The chemical problem at this site was how to grip a surface made largely of loops, where hydrophobic side chains lie among charged and polar ones. The target was the ubiquinol-cytochrome c reductase iron-sulfur subunit from Flexistipes, possibly a single domain of it, and the binder was an antibody Fv. Every structure and outcome here was computed rather than measured.

Target sequence: MDNNINVLSIKCTHLGCTLNVAGDIFKCPCHGSEFKLNGEVIKGPASRDLKEIDFKIENNKIIIYL

Starting antibody: VH: QVQLVESGGGVVQPGRSLRLSCAASGFTFSDYSMHWVRQAPGKGLEWVAVMRYDGGKKDYVDSVKGRFTISRDNSKNTLYLQMNRLRAEDTAVYYCARTRPEIIGDVLIRRPLGMGVWGQGTTVTVSS VL: DIQMTQSPSSLSASVGDRVTITCRASQGVISFLGWYQQKPGKAPKRLIYAASILQSGVPSRFSGSGSGTEFTLTISSVQPEDFVTYYCLQYYNLPLTFGGGTKVEIK

Co-folded model of the target and the binder:
């Protein structure tokens, strides 16, 4: 089984508000966009999935490039 | 409310089979990796198997490979563990557990295998 | 496979004591290390994930630290309900492996 890691921003793809966890989804408090916990957009006004963030693993650390 | 309920445990003789069920509710079952973890009487926790959210990918602890099969039925929101050729050392409480994505600061790290939600367990006793 | 060596296997403490439990991984696991509490007859409950992130609803007297191969769970002031068993779990690679457990007993 592979150990594939993805890193996603939890900033809404509409206007950049930080998302809240609401049960089993992300909800944007600003305009009501919703995303699955895998980053997939499911309710507008956001129209794009959550942004992938570059990272690397070095010396037993994960380094996130914001 | 997220809930996991195991069933199907019992007392059986060595060499026989059991199928455990884990009924899930309160979440979109097909989006989550699911695990079985067991605990022999008076002993620690042992991971048994995983069925990943990306469909059909499975893995097992070496001691059960070839004997146990993890499966799921998404139409019934149910995880299964088919346990064949049971041995005395398989005697344990069996828990099902769900993973969850992990949020650290302003990012989400996907594909953690950490078990954040657990059922209450079902007891399997294998004895002569 | 990654072996987790958890120590001590048991310890005695009085209410209010600081308790420290350690896990060592045979290989680096970055920060993919969880801490679990288990009360007798109950399922485990996750206290900490990602080595140091407190699960919501868990009292702040619990904290975790470490990365790579050395990890510590600390209870800053042990309460009566904390005299139970604790496990670490590495979830960096399959098979997932737990530490052997630490039973915290009242002195």

Antibody residues are marked heavy or light and numbered sequentially along each chain; all others belong to the target.

The first candidate combined heavy Pro101→Val, heavy Asp106→Lys and light Tyr92→His, and was expected to weaken the complex greatly. In the parent sequence, heavy Pro101 lay against Leu37, heavy Asp106 shared a backbone hydrogen bond with Ile10, and light Tyr92 had no stable contact. The candidate could not be placed reliably. A lysine near target Lys11 might have been repelled, but no mutation was tested alone.

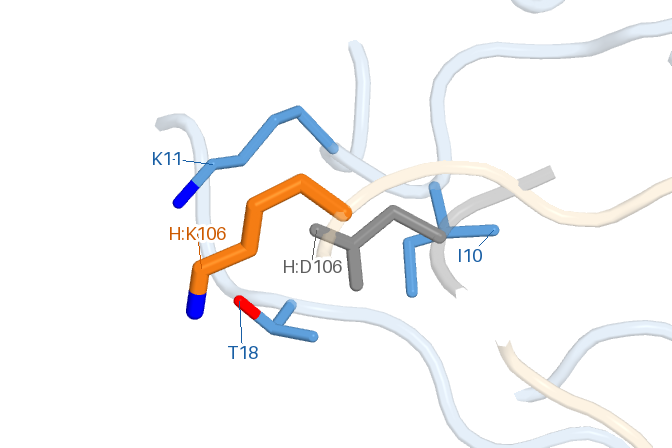
Heavy Asp106→Lys near Ile10, Lys11 and Thr18, with the old side chain gray, the new one orange and target residues blue. Here and below, any dashes link polar atoms that lie close in one sampled model; the description keeps to bonds found in a majority of the models.

With light Phe32→Leu and light Asn93→Thr, predicted affinity fell sharply. Light Phe32 had rested on Ile5, while light Asn93 only grazed Asn3. No dependable pose emerged, and leucine perhaps covered the hydrophobic surface less well than the ring.

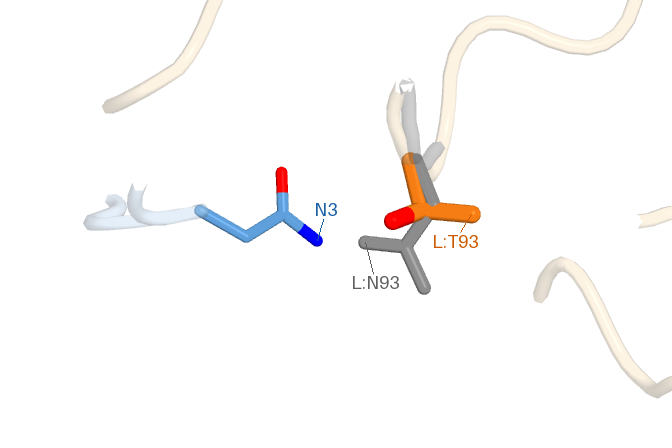
Light Asn93→Thr beside Asn3, overlaid on the parent's pose.

Heavy Pro101→Leu with light Ile30→Ser was flagged for a large predicted affinity loss. Besides replacing the proline at Leu37, it removed an isoleucine nestled against Ile57, Asn60 and Lys61. The new pose was uncertain, but a small, polar serine would be unlikely to fill that space.

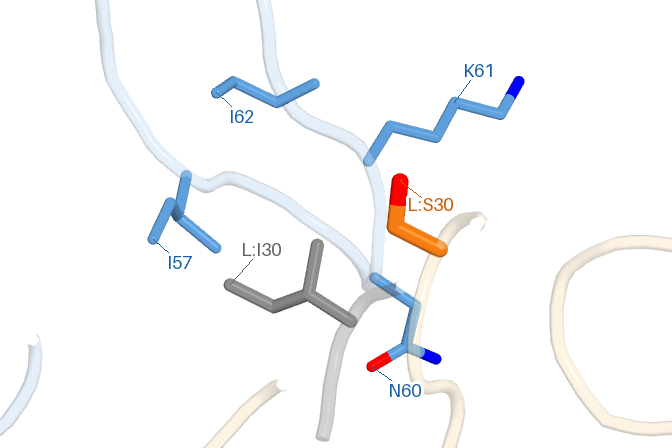
Light Ile30→Ser among Ile57, Asn60, Lys61 and Ile62.

With heavy Ile103→Phe, heavy Arg110→Lys and light Phe32→Leu in place, the antibody was predicted to bind far worse. Heavy Ile103 had contacted Phe26, heavy Arg110 had hydrogen-bonded to Asn6 while lying against Asn6, Leu8 and Asn38, and light Phe32 had met Ile5. Each mutation kept its chemical class but changed shape, and without a reliable pose their effects could not be separated.

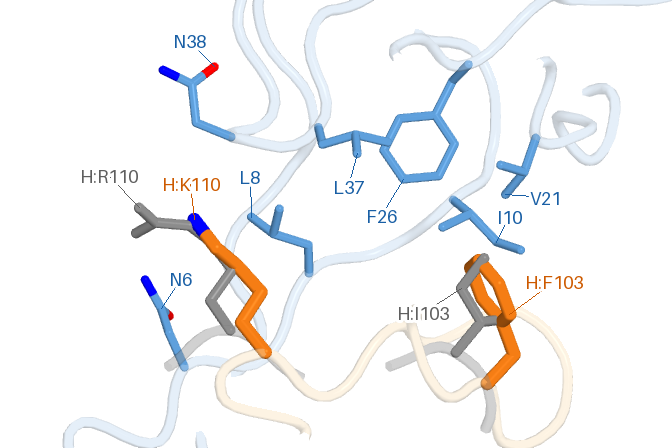
Heavy Arg110→Lys and heavy Ile103→Phe with Asn6, Leu8, Phe26 and Asn38.

Modeled next were heavy Tyr32→Leu, heavy Pro101→Arg and light Phe32→Leu, which appeared to impair binding. Leucine could not reproduce the tyrosine's hydrogen bond to Asp24, arginine brought charge to the position facing hydrophobic Leu37, and the ring over Ile5 was gone. Any of these might have contributed, since the model settled on no clear placement.

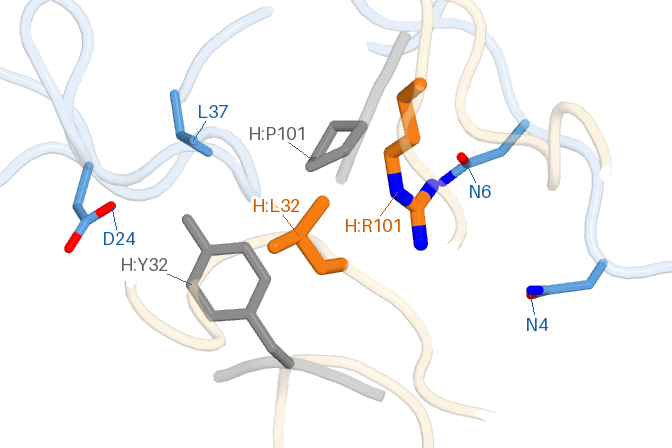
Heavy Pro101→Arg and heavy Tyr32→Leu near Asp24 and Leu37.

Heavy Phe27→Thr with heavy Arg110→Pro improved predicted binding. Heavy position 27 only brushed Asp24 before and after. Heavy Pro110 gave up the arginine's hydrogen bonds to Asn6 but still nestled against Asn6, Leu8 and Asn38. Its ring may have stiffened CDR-H3 in a suitable shape, although the threonine's share was unknown. Both mutations entered the parent sequence.

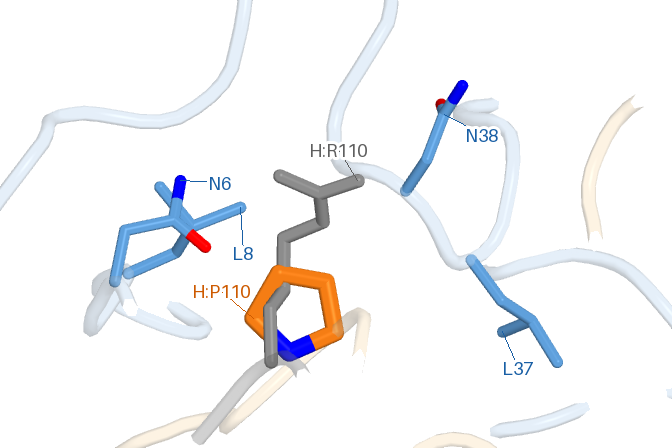
Heavy Arg110→Pro against Asn6, Leu8, Leu37 and Asn38.

Heavy Gly26→Ile with light Tyr92→Met was expected to leave the complex much weaker. Heavy Gly26 had skimmed Asp24, and light Tyr92 by now made a backbone hydrogen bond to Asn3. The candidate had no trustworthy pose, and those modest contacts did not explain the drop.

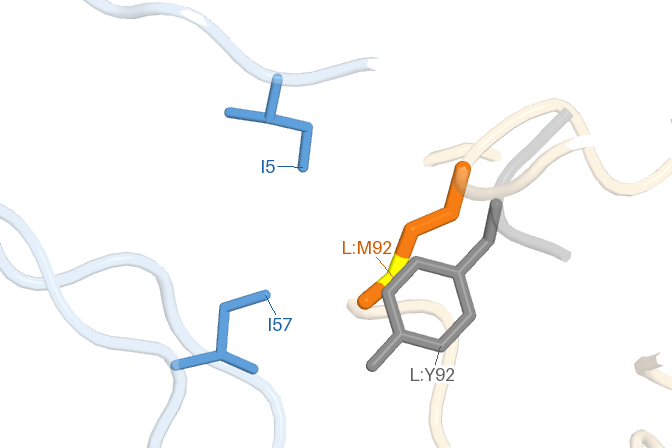
Light Tyr92→Met near Ile5 and Ile57.

When the antibody carried heavy Leu108→Ala, heavy Ile109→Gln and light Leu94→Ile, its computed affinity fell steeply. Heavy Ala108 kept the backbone hydrogen bond to Leu8 and the contact with Phe26, but lost the packing against Leu8. Heavy position 109 remained marginal at Ile5 and Asn6, and light position 94 remained disengaged. Elsewhere, heavy Ile103 gained Ile10 and Val21 and heavy Tyr32 reached Leu37, but heavy Pro110 left Asn6 and the light chain lost its hydrogen bonds to Asn60. Backbone pairing apparently needed hydrophobic bulk beside it.

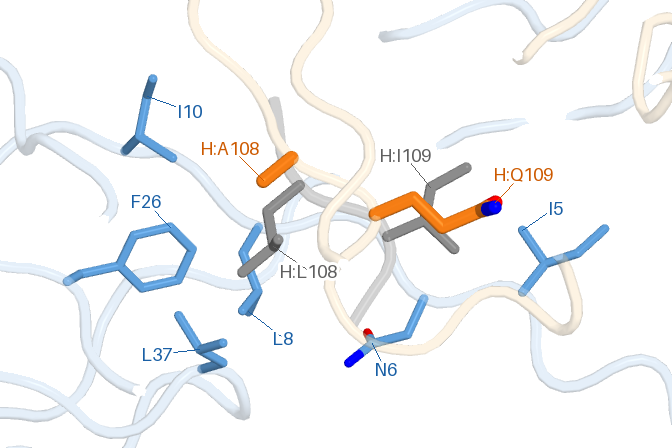
Heavy Leu108→Ala and heavy Ile109→Gln with Ile5, Asn6, Leu8 and Phe26.

Heavy Gly26→Ile, heavy Arg98→Ile and light Tyr92→Met together brought a predicted affinity gain. Heavy Ile26 now pressed against Asp24, while light Met92 lay on Met1 and paired its backbone with Asp2 and Asn3. Heavy Arg100 gained a salt bridge to Asp24 and heavy Leu113 engaged Asn3, although light Val29 lost its hydrogen bond to Asn60.

Only heavy Arg98→Ile separated this candidate from the previous one carrying heavy Ile26 and light Met92, so it made the difference in that background. Heavy Arg98 had formed a salt bridge with Asp24 in the starting design, but neither it nor the isoleucine held a stable contact at this stage. The effect was therefore probably indirect, perhaps a resettling of the base of CDR-H3. All three mutations joined the parent sequence.

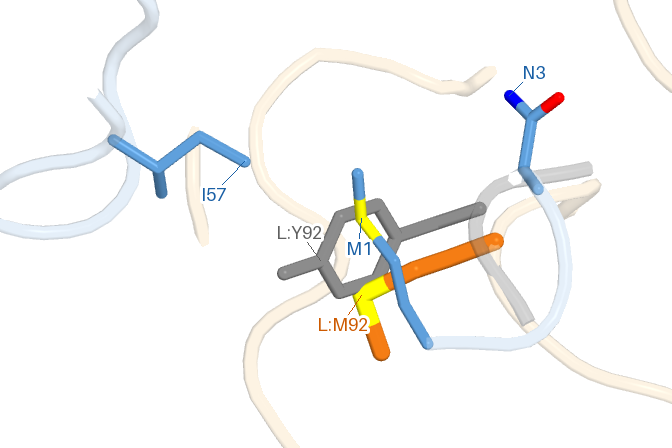
Light Tyr92→Met beside Met1, Asn3 and Ile57.

With heavy Arg52→Gln and heavy Leu113→Arg, modeled binding was far poorer. Heavy Arg52 had hydrogen-bonded to the Asp2 backbone, and heavy Leu113 had lain against Asp2 and Asn3, with a backbone hydrogen bond to the latter. Neither replacement held a contact, and the pose shifted. Heavy Asp106 gained a salt bridge to Lys11 and heavy Tyr53 met Leu37, but heavy Arg100, Pro101 and Ile109 lost Asp24, Leu37 and Ile5, respectively. Releasing the target's N-terminus plausibly let the antibody slide.

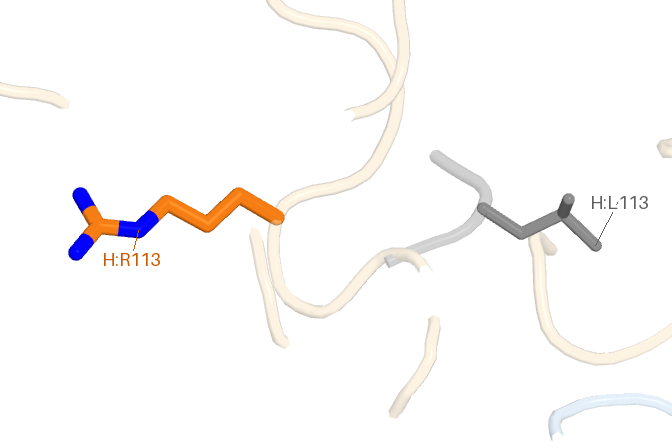
Heavy Leu113→Arg, with the parent overlaid on the new pose and no target residue close enough to draw.

Heavy Gly105→Asn with heavy Leu108→Lys appeared in the model to damage binding severely. The glycine had only grazed Ile10, whereas the leucine had paired its backbone with Leu8 and lodged against Leu8 and Phe26. No pose was convincing, but burying a charge in that hydrophobic patch would probably be costly.

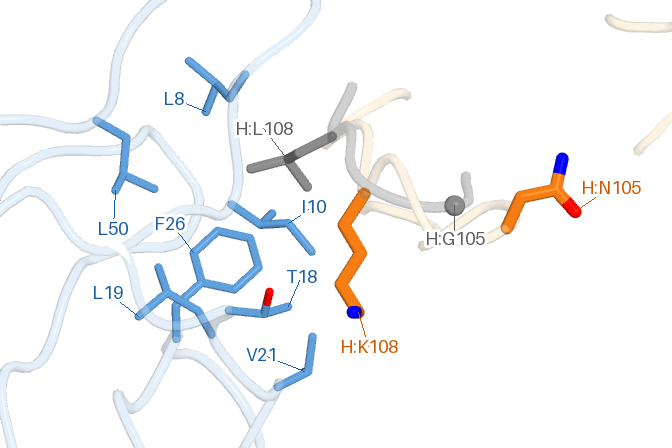
Heavy Leu108→Lys and heavy Gly105→Asn near Leu8, Ile10, Val21 and Phe26.

Heavy Arg52→Lys, heavy Ile109→Asn and heavy Arg111→Val greatly reduced predicted binding. The original residues had, respectively, bonded to the Asp2 backbone, rested on Ile5, and brushed Asn3, Asn4 and Asn38. With the pose unresolved, lysine's shorter reach and asparagine's polarity beside Ile5 were only possible explanations.

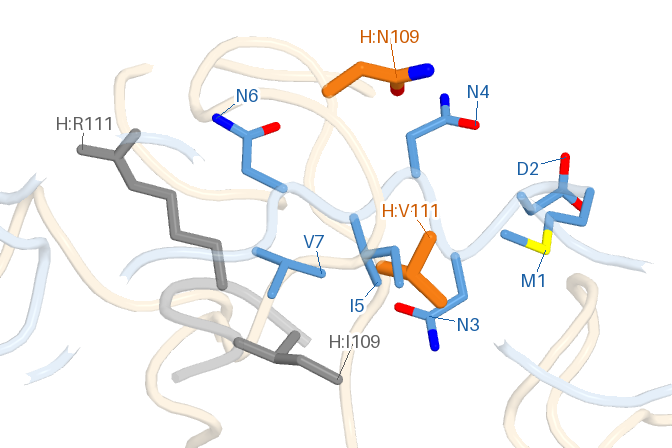
Heavy Ile109→Asn and heavy Arg111→Val along Met1 to Val7, overlaid on the parent's pose.

Heavy Pro101→Gly with light Val29→Asp was expected to weaken the complex drastically. The proline had covered Leu37, while the valine made only a glancing contact with Asn60. The candidate lacked a reliable placement. Like the other replacements at heavy position 101, glycine removed a ring that may have braced the loop.

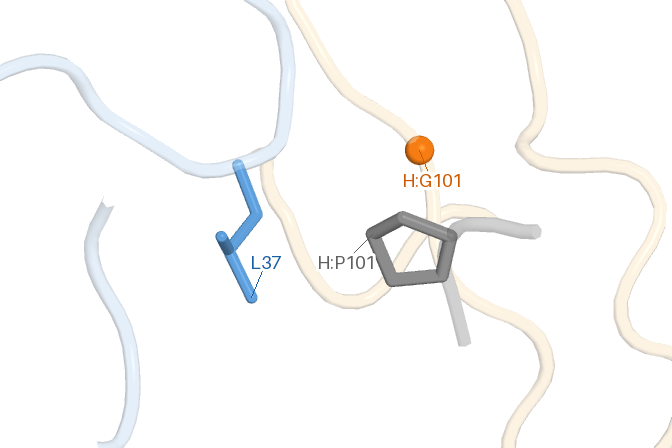
Heavy Pro101→Gly beside Leu37, overlaid on the parent's pose.

Given heavy Asp106→Gly and heavy Pro110→Leu, the antibody's predicted affinity dropped steeply. Heavy Asp106 had paired with the Ile10 backbone, and heavy Pro110 had sat against Asn6, Leu8 and Asn38. No firm pose was found. Both mutations would add backbone freedom, which may have loosened the segment running along the target.

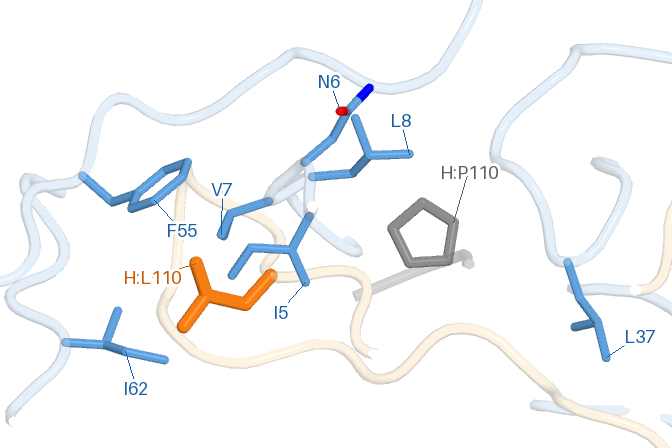
Heavy Pro110→Leu near Asn6, Leu8 and Leu37, overlaid on the parent's pose.

Heavy Pro110→His, heavy Leu113→Ile and light Ser31→Asn were flagged for a large loss of predicted affinity. These replaced the proline at Asn6, Leu8 and Asn38, the leucine at Asp2 and Asn3, and a serine with no lasting contact. The pose was again uncertain; histidine's bulk or isoleucine's branching near the backbone might have spoiled the fit.

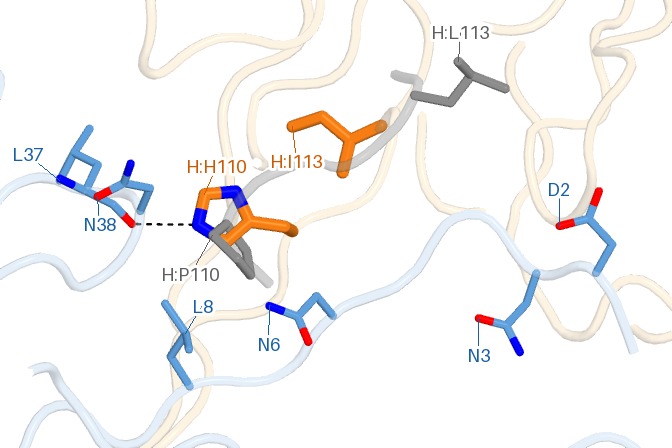
Heavy Pro110→His and heavy Leu113→Ile with Asp2, Asn3, Asn6 and Leu8.

The best design overall carried heavy Gly26→Ile, Phe27→Thr, Arg98→Ile and Arg110→Pro, with light Tyr92→Met. Its predicted binding was far better than the starting antibody's, and its modeled interface was moderately confident.

Final antibody: VH: QVQLVESGGGVVQPGRSLRLSCAASITTFSDYSMHWVRQAPGKGLEWVAVMRYDGGKKDYVDSVKGRFTISRDNSKNTLYLQMNRLRAEDTAVYYCAITRPEIIGDVLIPRPLGMGVWGQGTTVTVSS VL: DIQMTQSPSSLSASVGDRVTITCRASQGVISFLGWYQQKPGKAPKRLIYAASILQSGVPSRFSGSGSGTEFTLTISSVQPEDFVTYYCLQYMNLPLTFGGGTKVEIK

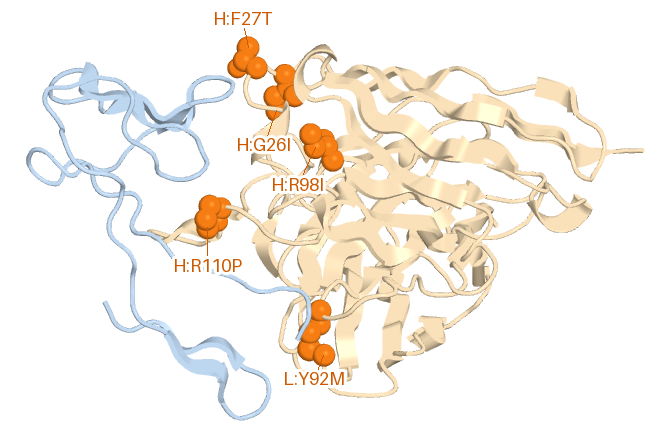
The final complex, with the target pale blue, the antibody pale orange and side chains that differ from the start as orange spheres.

The predictions favored a CDR-H3 that paired its backbone with Leu8 and Ile10 through heavy Leu108 and Asp106. Around it they favored hydrophobic side chains: heavy Leu108 on Leu8 and Phe26, Ile103 on Phe26, Val107 on Val7 and Ile109 on Ile5, with prolines at heavy 101 and 110. The target's N-terminus was held by heavy Arg52 and Leu113 and by light residues 91 to 94, including Met92. Light Ile30 and aromatic light Phe32 covered the patch around Ile5, Ile57 and Ile62. Asp24 took a salt bridge from heavy Arg100 and a hydrogen bond from heavy Thr28, and isoleucine at heavy 98 was preferred when heavy Ile26 and light Met92 were present.

The predictions argued against shrinking or charging the hydrophobic contacts, replacing either proline, or assuming that similar side chains were interchangeable. Because mutations always came in groups, these preferences were firmer for combinations than for single residues.